Scientist: How does a binder grip a helical surface where small hydrophobic patches lie among lysines and glutamates? That is the problem this ferritin-like domain-containing protein from Sphingobacteriales poses for a 67-residue minibinder.

The target is: MPTKTKTTEKQAAGRSPEAESALKELFLDEMKDIYWAEQHLVKALPKMMKNATSDELKKTIEEHLGQTENQVARLERAFESIGEKAKAVKCEAMDGLLKEADELMKETDKGTEVRDVAIISAAQKVEHYEIASYGTLHALATTLGFTEAAELLKETLEEEKTADQLLSEAAVTINEAALQETN

The starting binder is: DDDDDEDDDEELLRILDMMDDPENYEEAYRLAKEQIGNEDVSEENYRIYRILARVIPRWIEILARNQ

Colleague: It has to cover exposed carbon while accommodating charges of both signs. Every structure and binding effect we discuss is a computed prediction, not a measurement. Each trial modifies the best design so far, which we call the reference.

Scientist: What happens with valine in place of the binder's Glu44, asparagine in place of Arg47 and threonine in place of Asn66?

Colleague: In helix 3, Glu44 and Arg47 form salt bridges with target Lys50 and Glu62 respectively, and Asn66 grazes target Lys87. The modelled interaction gets weaker. Val44 and Thr66 rest against target Met49 and Lys87, but that may not repay the lost bridges.

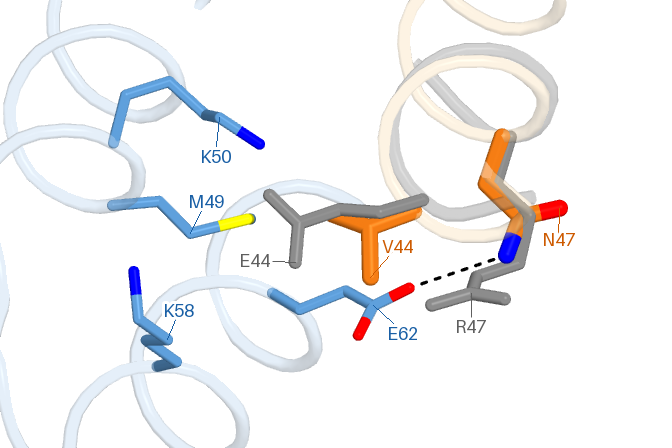
Valine in place of Glu44 and asparagine in place of Arg47, near target Met49, Lys50 and Glu62, with old side chains gray, new ones orange and target residues blue. Throughout, dashed lines are the polar contacts of just the one model drawn; only those that persist from model to model count as bonds in the text.

Scientist: And serine in place of Asn45?

Colleague: Asn45, in helix 3, hydrogen-bonds to target Lys50. Predicted binding is about the same, so the reference stays. Serine's hydroxyl makes the same bond, apparently standing in for the amide.

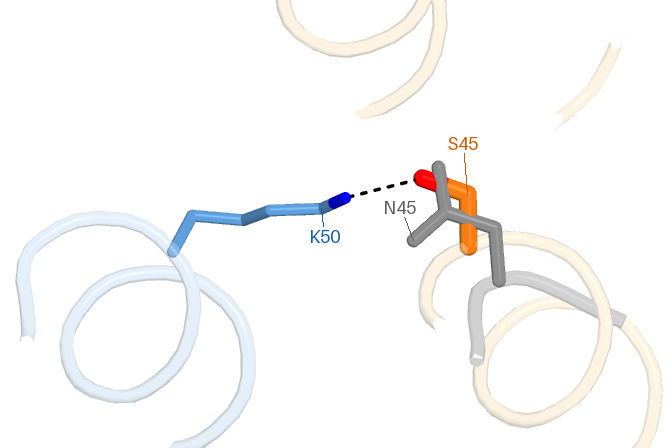
Serine in place of Asn45, beside target Lys50.

Scientist: What about glutamate in place of Asp5, isoleucine in place of Leu16 and valine in place of Ala28?

Colleague: Leu16, in helix 1, lies against target Pro46 and Lys47. Asp5, in a loop, and Ala28, in helix 2, have no lasting target contact. This is a better predicted binder and becomes the reference. Ile16 keeps those partners, and the other two remain unengaged. Elsewhere, binder Arg65 gains a salt bridge to target Glu76, while Met19 loses a backbone hydrogen bond to target Lys43. The fit may shift subtly, but no single mutation can take the credit.

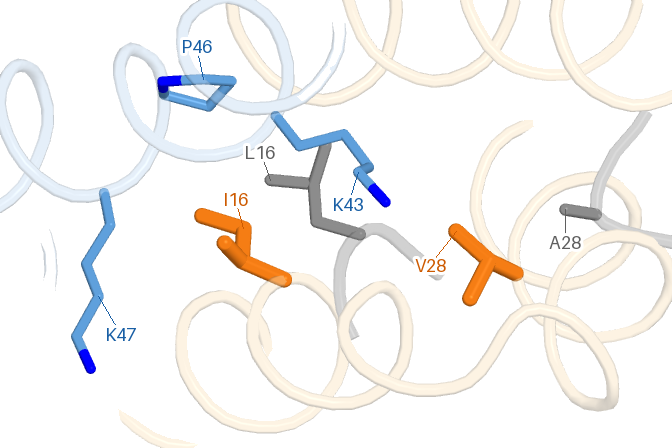
Isoleucine in place of Leu16 and valine in place of Ala28, with target Lys43, Pro46 and Lys47.

Scientist: How does tyrosine in place of Glu44 fare?

Colleague: In this reference, Glu44 pairs with target Lys50 and Lys58. The mutation is predicted to impair binding greatly. No reliable bound arrangement emerges, so contacts cannot explain it, though a bulky neutral ring may suit this spot poorly.

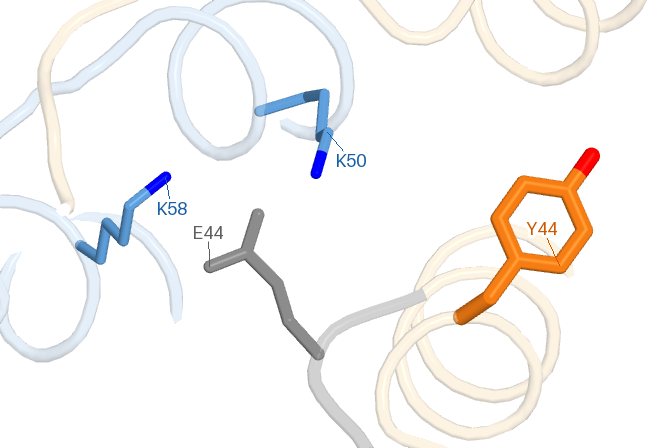
Tyrosine in place of Glu44, overlaid on the reference pose near target Lys50 and Lys58.

Scientist: Suppose we have leucine in place of Ile16, alanine in place of Asn45 and phenylalanine in place of Asn66.

Colleague: Ile16 touches target Pro46 and Lys47, Asn45 bonds to target Lys50, and Asn66 skims the target loop around Lys87. The result is far inferior by the score. Leu16 adds contact with target Lys50 and Phe66 leans on Lys87, but Ala45 disengages and Arg65 loses its bridge to target Glu76. Those polar losses plausibly contribute.

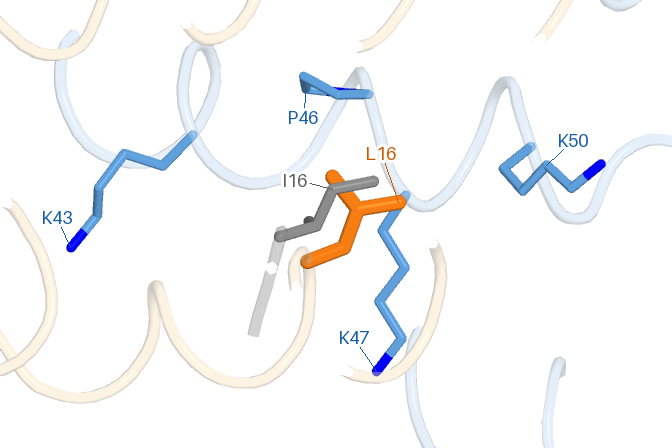
Leucine in place of Ile16, near target Pro46, Lys47 and Lys50.

Scientist: What of leucine in place of Tyr25, arginine in place of Glu44 and lysine in place of Arg54?

Colleague: Tyr25, in helix 2, hydrogen-bonds to target Lys43. Glu44 pairs with target Lys50 and Lys58, and Arg54, further along helix 3, with target Glu69. The modelled interaction gets much weaker. Lys54 keeps its bridge and Arg44 finds target Asp55 and Glu62, but Leu25 lets go, and binder positions 12, 44 and 48 all leave target Lys50. New charge pairs seemingly cannot compensate.

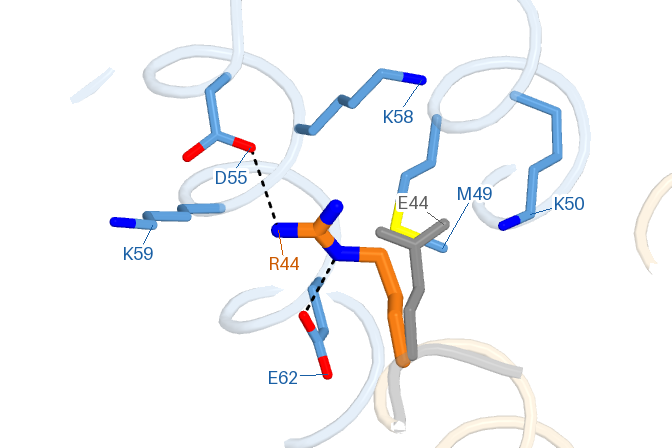
Arginine in place of Glu44, with the old binder overlaid on the new pose, near target Lys50, Asp55 and Glu62.

Scientist: And aspartate in place of Asn45, asparagine in place of Arg54 and tyrosine in place of Arg58?

Colleague: Asn45 bonds to target Lys50, while these helix 3 arginines pair with target Glu69 and Glu76. The combination is computed to be unfavorable. Asp45 forms a salt bridge with Lys50, and Tyr58 hydrogen-bonds to target Gln39 and Glu76, but Asn54 has no stable partner. Removing positive charge opposite the glutamates is the likely cost.

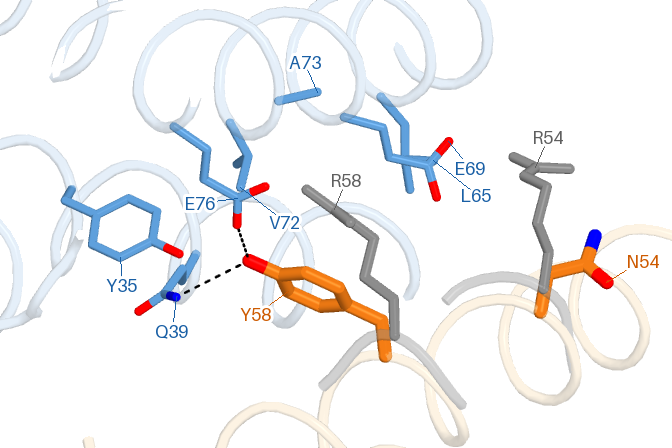
Tyrosine in place of Arg58 and asparagine in place of Arg54, with target Gln39, Glu69 and Glu76.

Scientist: Consider leucine in place of both Ile48 and Ile51, with isoleucine in place of Arg58.

Colleague: Along helix 3, Ile48 covers target Met49 and Lys50, Ile51 meets target Leu65, and Arg58 pairs with target Glu76. This is a much poorer predicted binder. The leucines keep those partners, but Ile58 loses touch and binder Arg65 also releases Glu76. Leaving that acid unpaired may matter most, though the mutations are not separated.

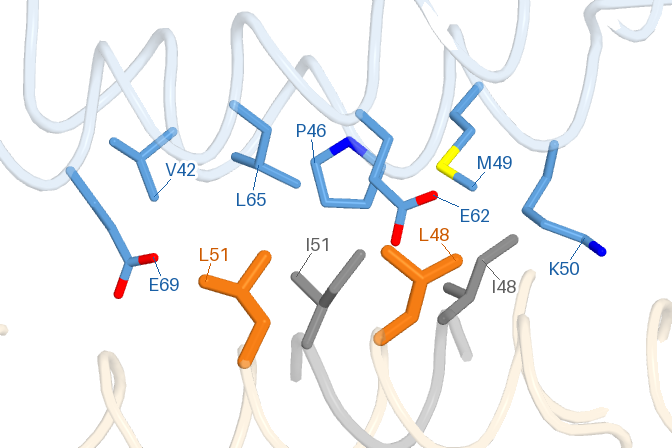
Leucine in place of Ile48 and Ile51, near target Pro46, Met49 and Leu65.

Scientist: What does glutamine in place of Ile51 do alone?

Colleague: Ile51 makes a hydrophobic contact with target Leu65. The mutation is predicted to impair binding. Gln51 still touches Leu65 and hydrogen-bonds to target Glu69, but binder Leu52 and Val55 come away from target Pro46 and Val42. The new bond probably does not offset looser packing nearby.

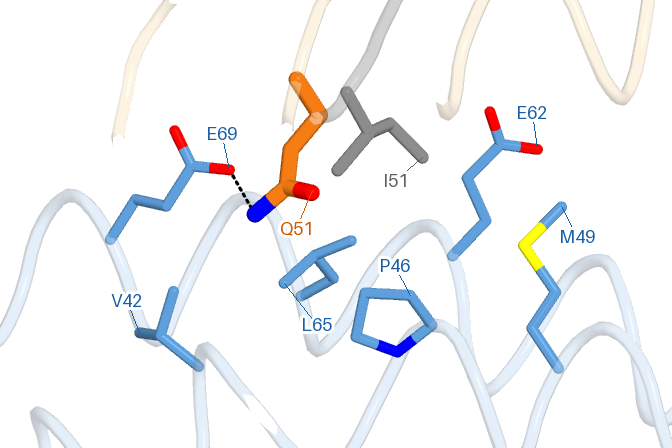
Glutamine in place of Ile51, beside target Leu65 and Glu69.

Scientist: And asparagine in place of both Ile51 and Ile62, with aspartate in place of Trp59?

Colleague: Ile51 meets target Leu65. Further along the helix, Trp59 spreads over target Gln39, Val42 and Lys43, and Ile62 brushes target Tyr35, Gln39 and Glu76. The set is computed to be strongly unfavorable. Asn51 and Asn62 hydrogen-bond to target Glu69 and Tyr35, but Asp59 scarcely reaches Lys43. Losing the broad indole surface is a likely cause.

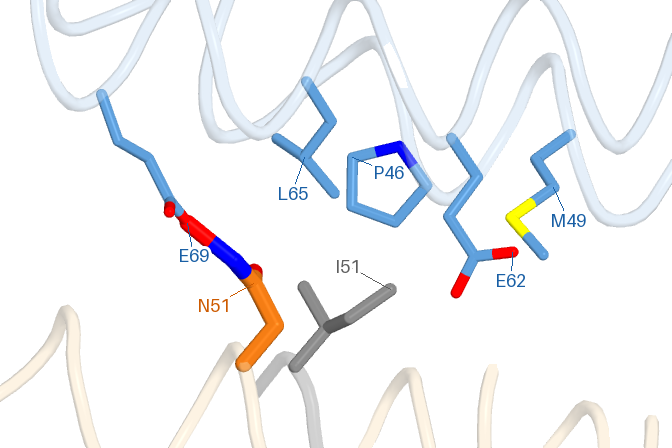
Asparagine in place of Ile51, near target Leu65 and Glu69.

Scientist: How about aspartate in place of Glu44?

Colleague: Glu44 bridges to target Lys50 and Lys58. The modelled interaction hardly changes, and the reference stands. Asp44 touches Lys58 but lacks the bridges and sits near the like-charged target Asp55. Binder Arg47 and Ile51 gain contact with target Met49, perhaps compensating, so those bridges appear dispensable.

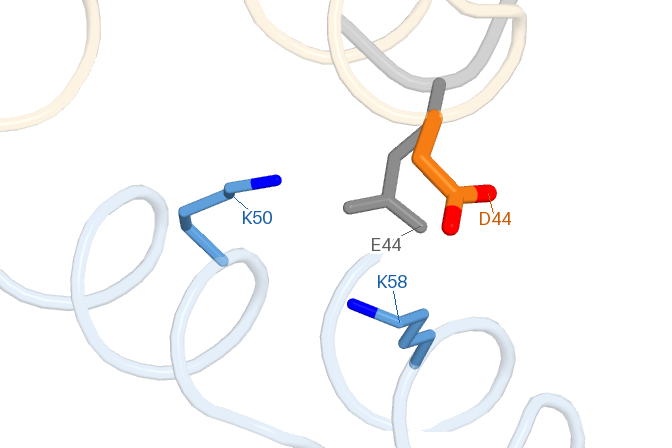
Aspartate in place of Glu44, with target Lys50 and Lys58.

Scientist: What follows from glutamine in place of Asp9, tyrosine in place of Leu13 and aspartate in place of Tyr25?

Colleague: In helix 1, Asp9 pairs with target Lys50 and Lys110, and Leu13 lies along Lys50. Tyr25 bonds to target Lys43. The variant is markedly inferior by the score. Gln9 only hydrogen-bonds to Lys50, Tyr13 touches Lys50 and Lys110, and Asp25 pairs with Lys43. Neutralizing position 9 may outweigh those gains.

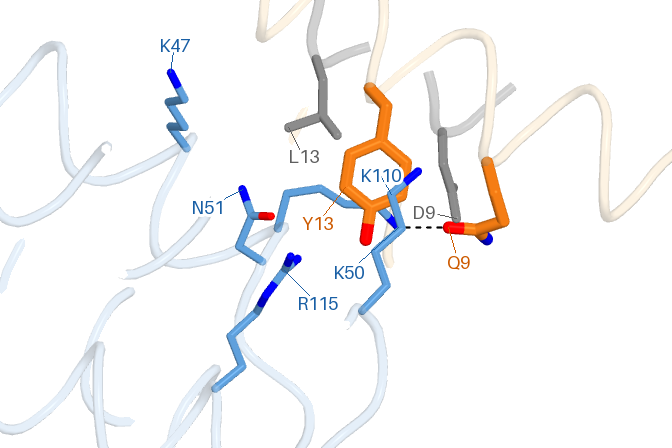
Tyrosine in place of Leu13 and glutamine in place of Asp9, near target Lys50 and Lys110.

Scientist: And lysine in place of Ile62?

Colleague: Ile62 only grazes target Tyr35, Gln39 and Glu76. Lysine gives a poorer predicted binder. It lies against Glu76 without forming a salt bridge. Distant contacts shift both ways, including loss of Tyr25's bond to target Lys43, so the cause is unclear.

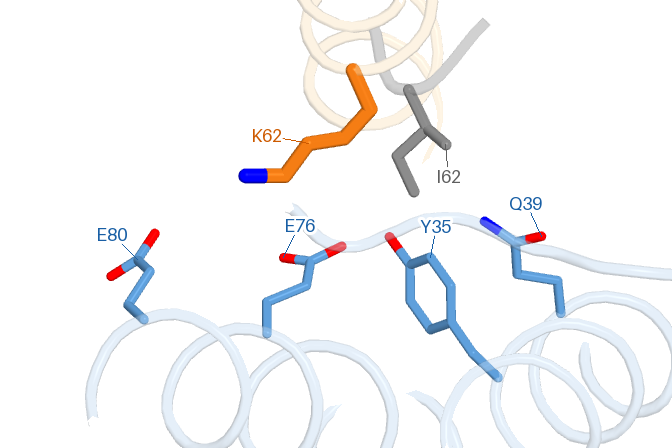
Lysine in place of Ile62, with target Tyr35, Gln39 and Glu76.

Scientist: What about valine in place of Ile62?

Colleague: Starting from the same glancing contacts, this mutation is predicted to improve binding, and it joins the reference. Val62 nestles against target Glu76 and Ala86, suggesting that a smaller nonpolar group fits more closely. Binder Ile16 and Asp20 engage target Lys43, and Leu13 reaches target Lys47, while Ile16 and Asp17 leave Lys47 and Leu12 leaves target Lys50. Those distant gains also appear with lysine at 62, so the local fit is the likelier reason.

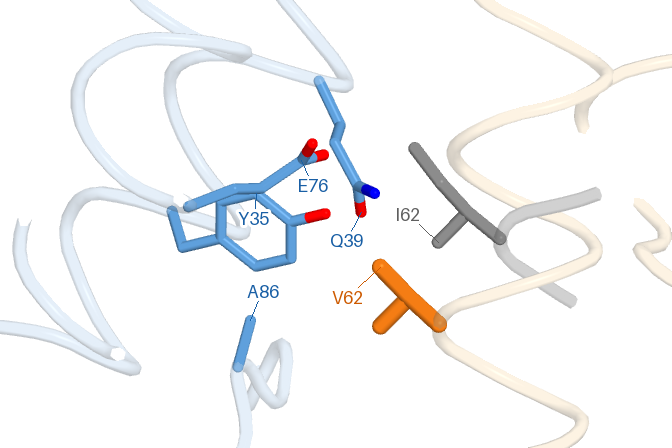
Valine in place of Ile62, with target Tyr35, Glu76 and Ala86.

Scientist: Suppose we have histidine in place of Glu44, tyrosine in place of Arg58 and aspartate in place of Asn66.

Colleague: Glu44 now touches target Met49 and pairs with Lys50, Arg58 pairs with target Glu76, and Asn66 hydrogen-bonds to the backbone of target Ala86. The modelled interaction gets far weaker. The binder's placement is too uncertain to read new contacts or assign blame.

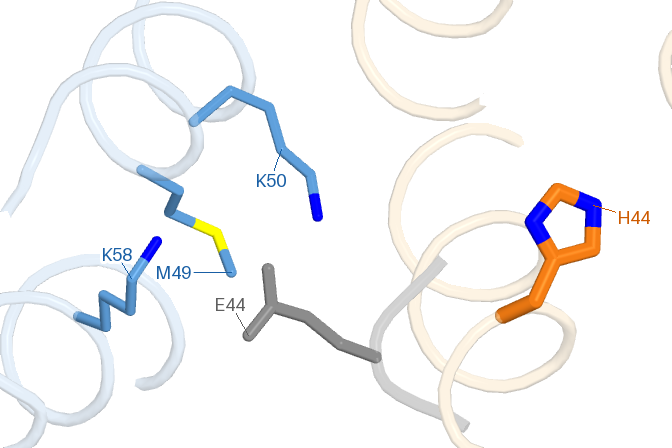
Histidine in place of Glu44, overlaid on the reference pose near target Met49, Lys50 and Lys58.

Scientist: And isoleucine in place of Leu12, leucine in place of Glu44 and phenylalanine in place of Leu52?

Colleague: Leu12, in helix 1, and Leu52, in helix 3, lightly touch target Lys50 and Val42 respectively, while Glu44 engages target Met49 and Lys50. This is computed to be highly unfavorable. Leu44 meets target Met49 and Glu62, Ile12 disengages, Phe52 makes only faint contacts, and Ile48 leaves target Leu65. Losing the acid and disturbing the packing could both contribute.

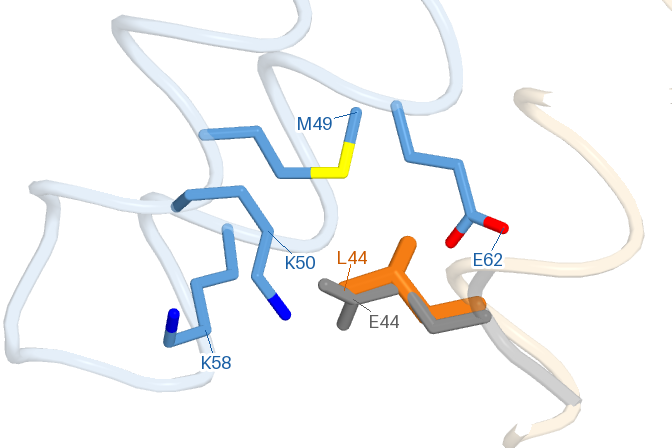
Leucine in place of Glu44, near target Met49, Lys50 and Glu62.

Scientist: How does glutamate in place of Asp3 fare?

Colleague: Asp3 sits in a loop without a persistent target partner. Predicted binding is essentially unchanged, and the mutation is not kept. Glu3 is equally unengaged, which probably explains it.

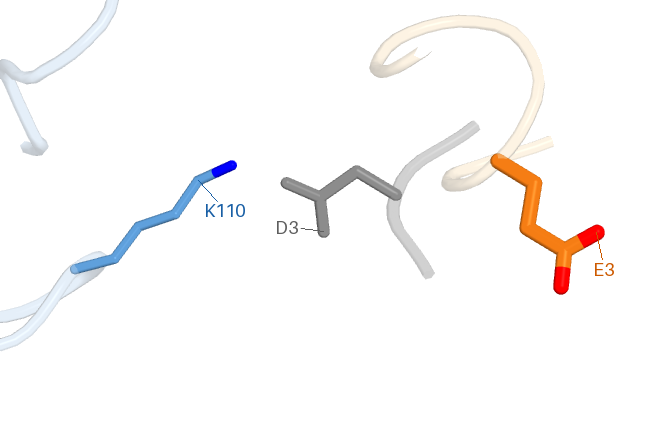
Glutamate in place of Asp3, with target Lys110.

Scientist: What of phenylalanine in place of Met19, histidine in place of Arg54 and glycine in place of Arg58?

Colleague: Met19, in helix 1, rests on target Lys43, and the arginines pair with target Glu69 and Glu76. This is a far poorer predicted binder. Phe19 adds a backbone hydrogen bond to Lys43, His54 trades the Glu69 bridge for a hydrogen bond, and Gly58 loses contact. The lost charges probably hurt, and glycine may also destabilize the helix.

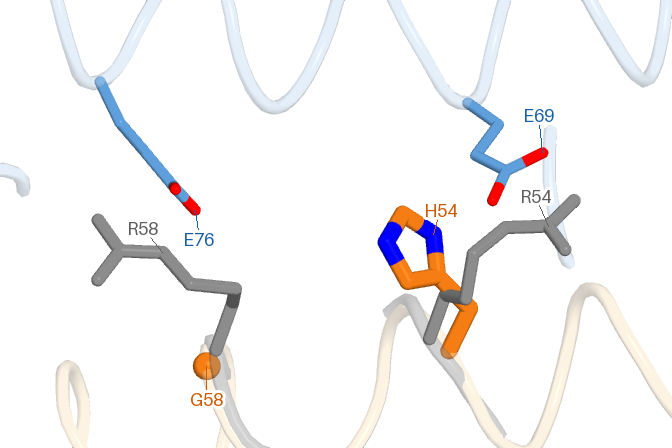
Histidine in place of Arg54 and glycine in place of Arg58, with target Glu69 and Glu76.

Scientist: Which design comes out best overall?

Colleague: The one with glutamate in place of Asp5, isoleucine in place of Leu16, and valine in place of both Ala28 and Ile62. It is superior to the start by the score, and its interface is confidently predicted.

Its sequence is: DDDDEEDDDEELLRIIDMMDDPENYEEVYRLAKEQIGNEDVSEENYRIYRILARVIPRWIEVLARNQ

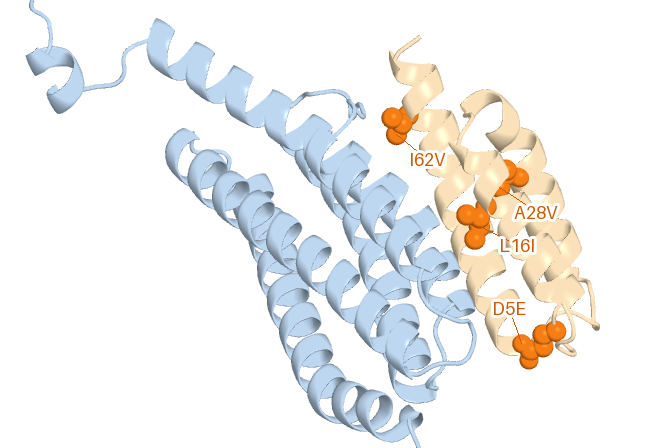
The final complex, with the target pale blue, the binder pale orange and side chains that differ from the start as orange spheres.

Scientist: So what does this target want from a binder?

Colleague: The predictions favor a hydrophobic stripe bordered by complementary charges. Binder Ile48, Ile51 and Trp59 cover target Val42, Pro46, Met49, Leu65 and Val72, with a small valine at 62, while binder Leu13, Ile16 and Met19 lie along the target's lysine-rich stretch. Arginines at 47, 54 and 58 face target Glu62, Glu69 and Glu76. Binder Asp9 and Asp20 answer target Lys50 and Lys43. Position 44 accepts either acid, and 45 a small hydrogen-bonding side chain.

They disfavor tyrosine at 44, glutamine at 51 and lysine at 62. Combinations that remove those arginines, Trp59, or the acid at 9 or 44 also fare poorly, though individual blame is uncertain. Here, an added hydrogen bond is not predicted to make up for lost packing or charge pairing.